# Fitting a minibinder to a DNA methyltransferase domain

A phenylalanine closes the target chain, beside a leucine-rich helix and a glycine-containing loop. The target is an Alteromonadales protein containing a methylated-DNA-[protein]-cysteine S-methyltransferase DNA binding domain, and its designed partner is a helical minibinder of 66 residues.

Target: MIKHVESLSETDKLTPAERIWHTVRLIPPGKVAAYGKIADLAGLPGRARYVGYCLRNLPDSLTLPWHRVLLSSGQIAFKAGTPQAIRQQALLENEHVRVSNNRVNLTEFGWQPSLDVLLHELVF

Starting binder: DDFDYKEFKRLASLFFEAVEKGEKEKAIEYAEAMLKVLAASRRGRRYFPLIARALREEIRERFFNQ

Folding the sequences together gives this model.
Amino acid sequence: MIKHVESLSETDKLTPAERIWHTVRLIPPGKVAAYGKIADLAGLPGRARYVGYCLRNLPDSLTLPWHRVLLSSGQIAFKAGTPQAIRQQALLENEHVRVSNNRVNLTEFGWQPSLDVLLHELVF
Amino acid sequence: DDFDYKEFKRLASLFFEAVEKGEKEKAIEYAEAMLKVLAASRRGRRYFPLIARALREEIRERFFNQ
Repeated sequence: MIKHVESLSETDKLTPAERIWHTVRLIPPGKVAAYGKIADLAGLPGRARYVGYCLRNLPDSLTLPWHRVLLSSGQIAFKAGTPQAIRQQALLENEHVRVSNNRVNLTEFGWQPSLDVLLHELVF
Repeated sequence: DDFDYKEFKRLASLFFEAVEKGEKEKAIEYAEAMLKVLAASRRGRRYFPLIARALREEIRERFFNQ
């Protein structure tokens, strides 16, 4: 009988990439978060570039709101005018997030996780 | 990193129960215990300012509402 003993006793039941994907899934529609904030919430401080890598290498089986993740300035990471930047802006505007000059106002649209999310939904 | 995830989640459940029952002193006690668990590990210390502020705001909202 292989209940949950081994998986419950392991400290890293999720890989670093899986923690990042889990964290990104929690961003609500209409809100955004910087790569560094996602890294911090996934327990990977200082790993903002790794967050970018994980989102570029998303398994086909996962659907995540990658469009809600931005640079710390609020800027879309793709160069303005590229197809990728235009698509990300369209996805954000469909959620009523205002994008101006390839940038989102993080004071207005920045995700502030609730206490319930911080205590119950994050994997540290 | 040796963050005590199980103890943290147990304390979080007790905190929310105390808040729901209006038990202010217990809610504060559980919040302080959660912060001690955070302080005990490197990963937990990263979250300490964020969670400390969030806990203070929840206590203020629930026990000092107008």

All structures and binding changes here are computed predictions, not laboratory measurements. Each trial makes substitutions in the best binder so far, called the parent sequence.

## Trial 1

Characterise the effect of Phe3→Met on binding. Binder Phe3 lies in a loop against target Phe124.

Result: Unfavourable; predicted binding suffers. The variant has no reliable placement, so contacts cannot explain why.

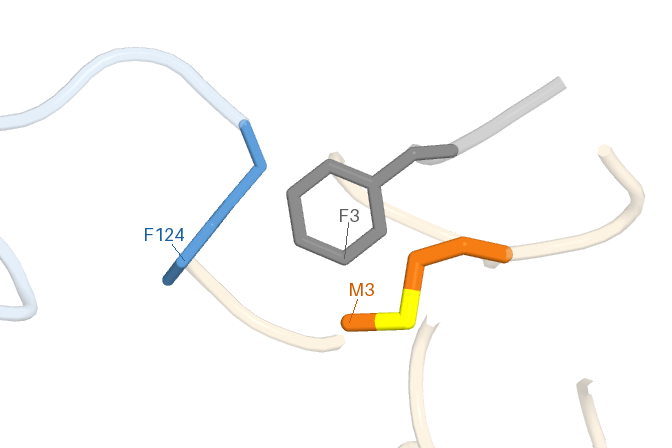
Phe3→Met beside target Phe124, with the old side chain gray, the new one orange and target residues blue. Dashes in these pictures mark polar contacts in a single prediction; some don't hold up in repeat predictions, and the text doesn't count them.

## Trial 2

Do Lys9→Phe and Leu55→Ala strengthen or weaken the complex? Lys9, in helix 1, hydrogen-bonds to the backbone of target His120; Leu55, in helix 3, touches target Leu115.

Result: They are predicted to weaken it. Docking becomes uncertain, perhaps through loss of the hydrogen-bond donor, the leucine's bulk, or both.

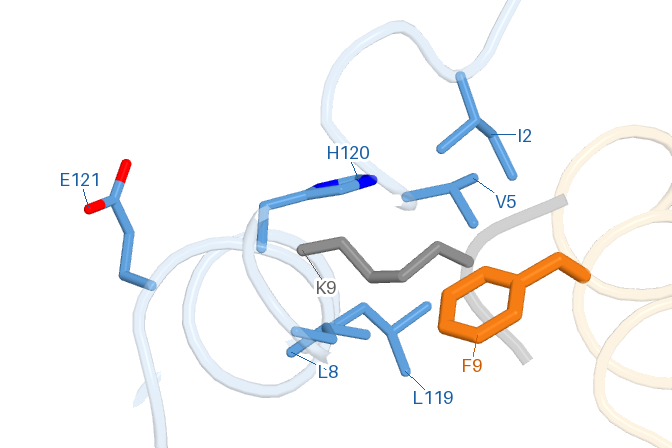
Lys9→Phe with target Leu119, His120 and Glu121.

## Trial 3

Say what Phe15→Tyr and Arg43→Asn do to the interaction. Phe15, in helix 1, meets target Leu115. Arg43, in helix 3, rests on target Phe124 and hydrogen-bonds to its backbone.

Result: They loosen the modelled interaction, leaving no dependable arrangement. Asparagine may be too short to replace arginine, though the added tyrosine hydroxyl could also matter.

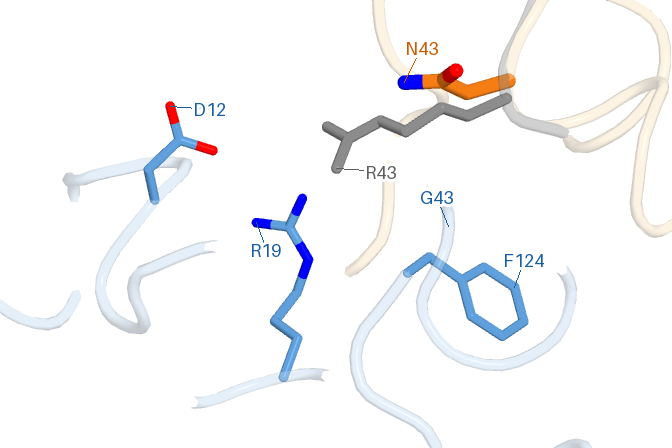
Arg43→Asn overlaid on the parent's pose, with target Asp12, Arg19 and Phe124.

## Trial 4

Consider Phe16→Leu, which replaces a helix 1 ring touching target Leu115, Asp116, Leu119 and His120. Does it raise, lower, or preserve binding?

Result: It raises predicted binding and joins the parent sequence. Leu16 keeps target Leu115 and Leu119. Binder Tyr5 and Tyr47 gain hydrogen bonds to the target backbone at Phe124 and Val123 respectively, and binder Leu50 reaches target Leu41. A smaller hydrophobic side chain may let the whole binder settle better.

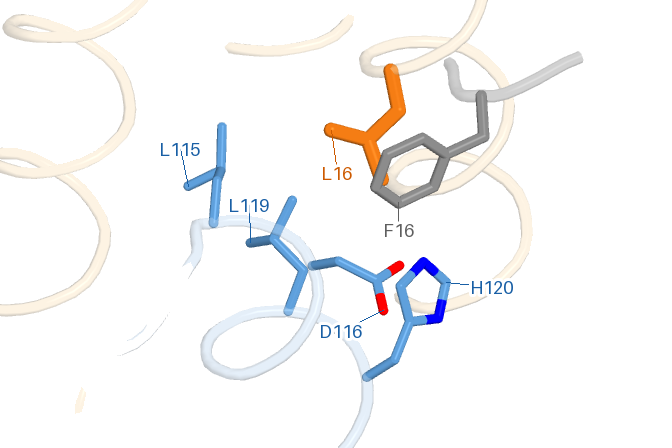
Phe16→Leu with target Leu115, Asp116, Leu119 and His120.

## Trial 5

Is the effect of Lys9→Trp with Arg43→Tyr on affinity positive, negative, or null? Lys9 now only grazes target His120, while Arg43 touches target Asp12 and hydrogen-bonds to the target backbone at Thr11 and Phe124.

Result: Strongly negative in the prediction, with no trustworthy complex. Tyrosine probably cannot reproduce arginine's bridge between target loops, although tryptophan may contribute.

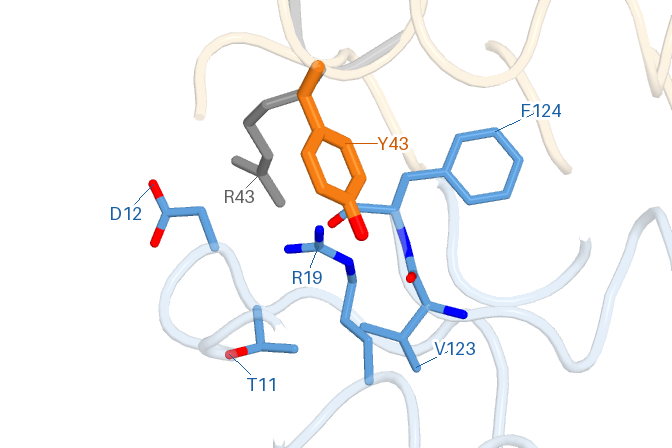
Arg43→Tyr overlaid on the parent's pose, with target Thr11, Asp12 and Phe124.

## Trial 6

Characterise the effect of Arg43→Lys and Tyr47→Phe. Arg43 bridges target Thr11 and Phe124. Tyr47, in helix 3, lies against target Leu122 and Phe124 and hydrogen-bonds to the target backbone at Leu41, Ala42, Gly43 and Val123.

Result: Unfavourable; computed binding suffers. Lys43 finds no lasting partner, Phe47 keeps the packing without the hydrogen bonds, and binder Tyr5 loses its bond to target Phe124. Losing arginine's branched donor group is a plausible cause, but is not isolated.

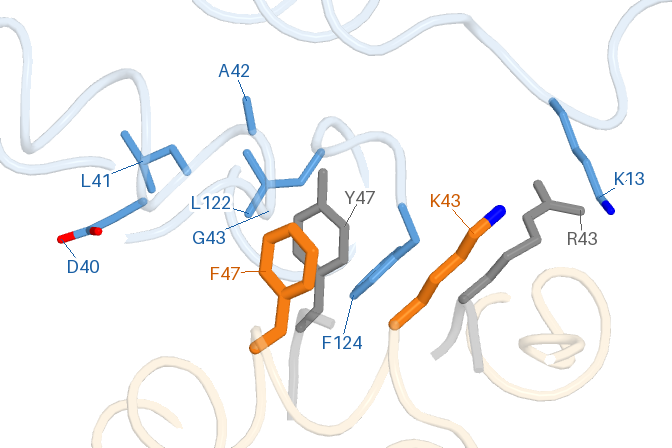
Tyr47→Phe and Arg43→Lys with target Leu41, Ala42, Gly43 and Phe124.

## Trial 7

Do Phe8→Thr and Lys9→Ile strengthen or weaken the complex? In helix 1, Phe8 contacts target Leu119 and Phe124, and Lys9 brushes target His120.

Result: They weaken the predicted complex greatly, and its geometry is unresolved. Removing the ring probably leaves a hydrophobic gap, and both β-branched replacements may strain the helix.

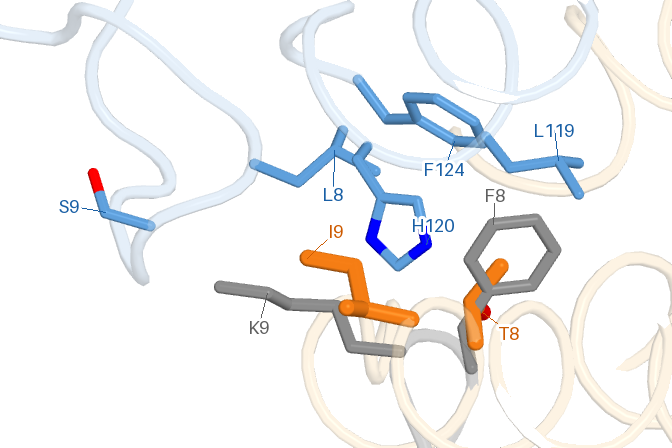
Phe8→Thr and Lys9→Ile overlaid on the parent's pose, with target Leu119, His120 and Phe124.

## Trial 8

Say what Phe3→Ala and Arg46→Phe do to the interaction. Phe3 touches target Phe124; Arg46, in helix 3, touches target Gly43 near the target's similarly charged Arg19.

Result: Nothing notable; the predicted interaction holds, and the parent sequence stays. Ala3 disengages, while Phe46 covers target Gly43 and Pro45. Binder Tyr5 and Arg43 trade hydrogen bonds to target Phe124 for packing, and binder Leu16 leaves target Leu115. Gains and losses may cancel.

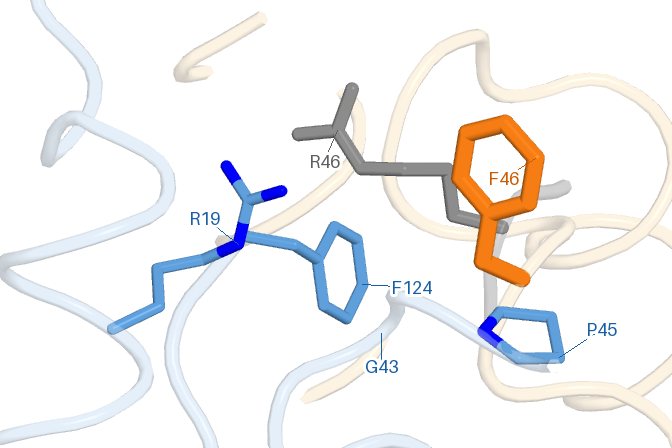
Arg46→Phe with target Arg19, Gly43 and Pro45.

## Trial 9

Is the effect of Ala12→Met with Tyr47→Arg positive, negative, or null? Ala12, in helix 1, sits against target Leu119; Tyr47 links the target's Leu41–Gly43 stretch to its tail.

Result: Strongly negative for predicted affinity. No convincing placement emerges. Methionine may be too large for alanine's space, though this pair alone cannot assign the loss.

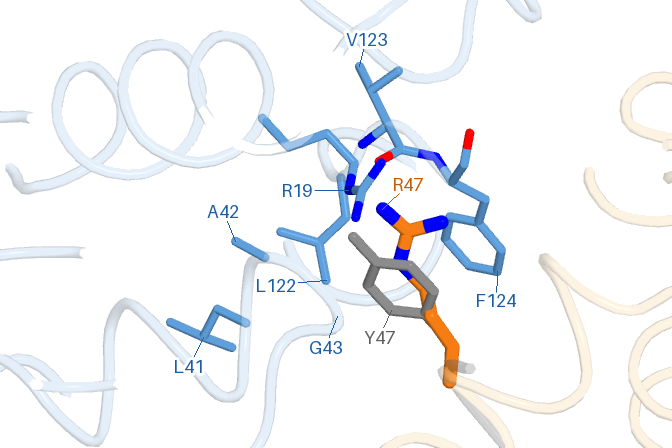
Tyr47→Arg overlaid on the parent's pose, with target Leu41, Gly43 and Phe124.

## Trial 10

Consider Phe8→Ser, at the ring contacting target Leu119 and Phe124. Does it raise, lower, or preserve binding?

Result: It lowers predicted binding sharply, leaving the docking uncertain. Changing position 8 is enough by itself, suggesting that small polar residues, serine and threonine alike, cannot replace its hydrophobic surface.

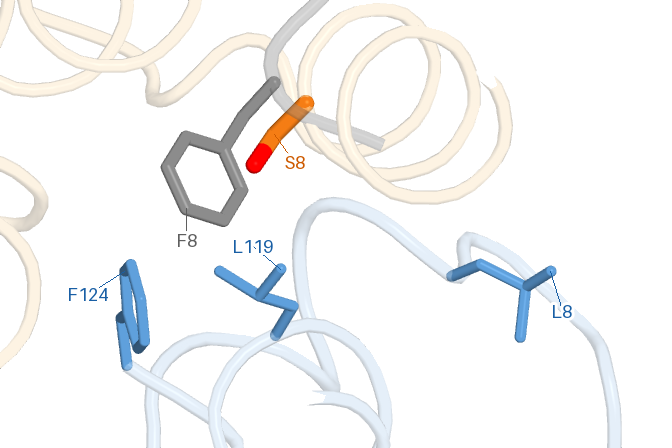
Phe8→Ser with target Leu8, Leu119 and Phe124.

## Trial 11

Characterise the effect of Tyr5→Glu and Tyr47→Arg. Tyr5, in helix 1, touches and hydrogen-bonds to target Phe124; Tyr47 bonds to the target backbone at Leu41–Gly43 and Val123.

Result: Favourable; predicted binding improves, and both enter the parent sequence. Glu5 forms a salt bridge with target Lys13. Arg47 retains bonds to target Leu41, Ala42 and Val123 despite approaching target Arg19. Binder Lys9 and Arg43 gain packing against target His120 and Phe124 respectively. Either substitution could supply the gain, but tolerance of Arg47 makes Met12 the likelier problem in trial 9.

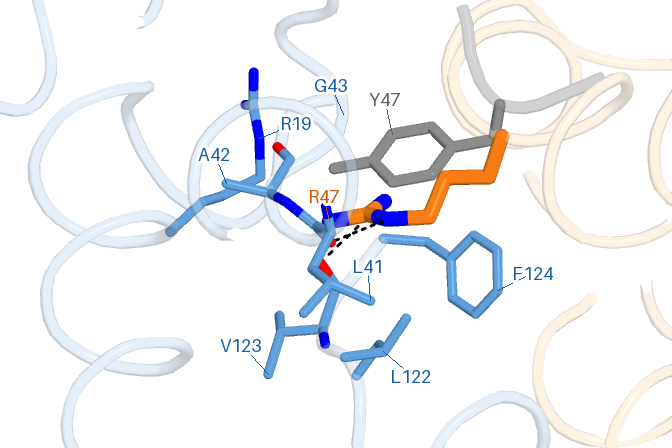
Tyr47→Arg with target Arg19, Leu41, Ala42 and Val123.

## Trial 12

Do Ser13→Asn and Arg47→Phe strengthen or weaken the complex? Ser13, in helix 1, hydrogen-bonds to target His120; Arg47 bonds to the target backbone near target Arg19.

Result: They strengthen the predicted complex greatly, and both are carried forward. Asn13 keeps the histidine bond, Phe47 nestles against target Ala42, Gly43, Leu122 and Phe124, and binder Ile51 reaches target Phe124. A neutral ring may suit this largely nonpolar patch better than a positive charge, though Asn13 could share the credit. The outcome also points toward Lys43 as the liability in trial 6.

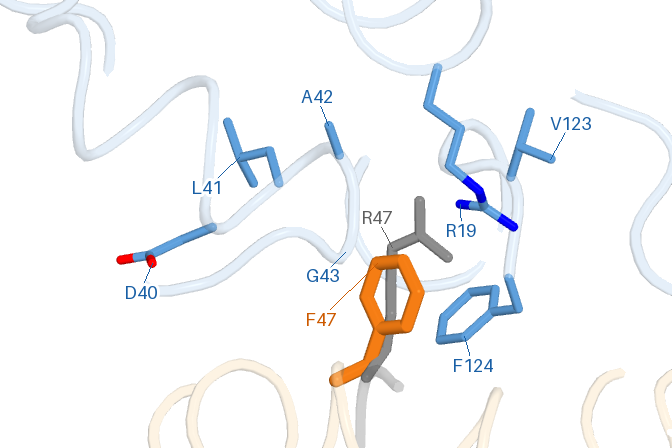
Arg47→Phe with target Arg19, Ala42, Gly43 and Phe124.

## Trial 13

Say what Ala12→Leu and Arg43→Glu do to the interaction. Ala12 meets target Leu119, and Arg43 engages target Thr11, Asp12 and Phe124.

Result: They loosen the modelled interaction severely, with no settled binding mode. Leucine may crowd the interface, while glutamate cannot donate arginine's hydrogen bonds and may repel target Asp12.

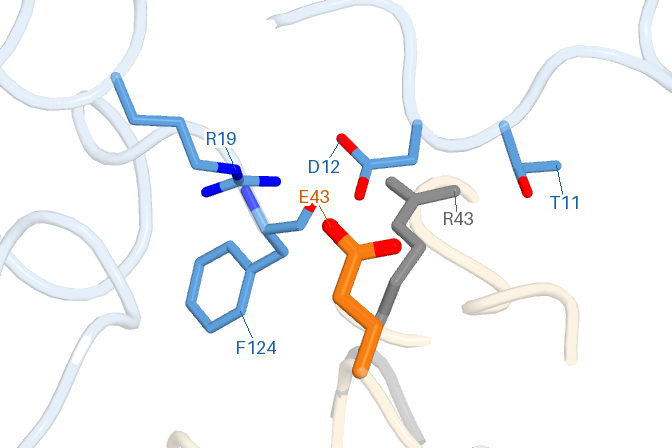
Arg43→Glu overlaid on the parent's pose, with target Thr11, Asp12, Arg19 and Phe124.

## Trial 14

Consider Ala54→Ile and Glu57→Lys in helix 3, where Ala54 skims target Leu115 and Leu118 and Glu57 has no consistent target partner. Do they raise, lower, or preserve binding?

Result: They lower predicted binding sharply. Ile54 meets target Leu118, Lys57 stays unengaged, and binder Leu55 gains target Leu119. However, binder Arg46 loses target Gly43 and binder Phe47 loses target Leu122. Extra bulk may shift the helix, though the charge reversal could also matter.

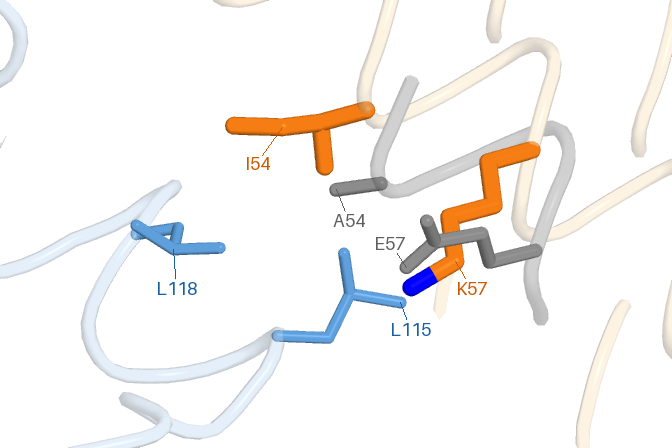
Ala54→Ile and Glu57→Lys with target Leu115 and Leu118.

## Trial 15

Is the effect of Phe47→Asn with Ile51→Val positive, negative, or null? Phe47 touches target Ala42, Gly43, Leu122 and Phe124; Ile51, one turn along, touches target Leu118, Leu119 and Phe124.

Result: Strongly negative for expected affinity. Asn47 retains only target Phe124, and Val51 scarcely reaches target Leu119 and Phe124. Together, the smaller side chains probably underfill the interface.

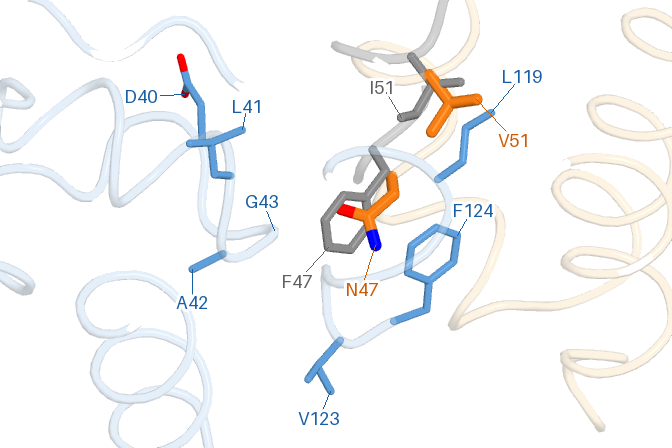
Phe47→Asn and Ile51→Val with target Ala42, Gly43, Leu119 and Phe124.

## Trial 16

Characterise the effect of Arg43→Tyr alone. Arg43 hydrogen-bonds to target Thr11 and Phe124 and lies against target Asp12.

Result: Very unfavourable; predicted binding suffers heavily, and no credible placement remains. This isolates position 43, where every replacement tried accompanies a loss, probably because both arginine's reach and its donor group matter.

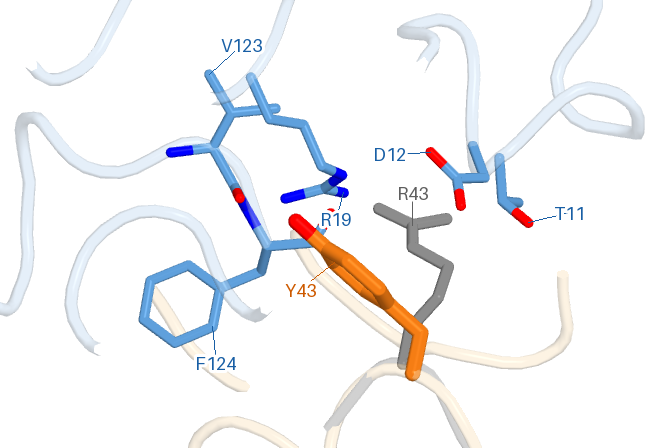
Arg43→Tyr overlaid on the parent's pose, with target Thr11, Asp12 and Phe124.

## What the target wants

The best design comes from trial 12, carries Tyr5→Glu, Ser13→Asn, Phe16→Leu and Tyr47→Phe, and is predicted to bind far better than the start.

Final binder: DDFDEKEFKRLANLFLEAVEKGEKEKAIEYAEAMLKVLAASRRGRRFFPLIARALREEIRERFFNQ

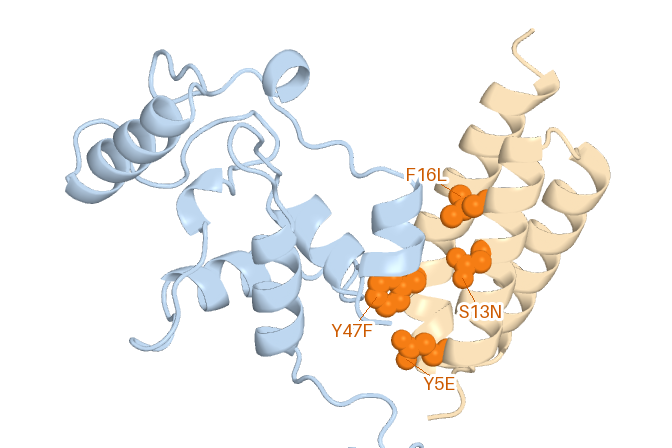
The final complex, with the target pale blue, the binder pale orange and side chains differing from the start as orange spheres.

The predictions favour a closely fitted hydrophobic face over target Leu115, Leu118, Leu119 and Phe124. On the binder, that means a ring at position 8 and leucine rather than phenylalanine at 16. They also favour arginine at 43, linking target Thr11 to the chain's end. Single substitutions support all three choices.

Paired substitutions add weaker evidence for binder Phe47 and Ile51 as nonpolar filling, Asn13 as a partner for target His120, and small residues at 12 and 54. The role of binder Glu5 is uncertain, since its salt bridge is absent from the final interface.

For predicted binding, avoid small polar residues at binder position 8, replacing Arg43, shrinking 47 and 51 together, and adding bulk where alanine already meets the target's leucines.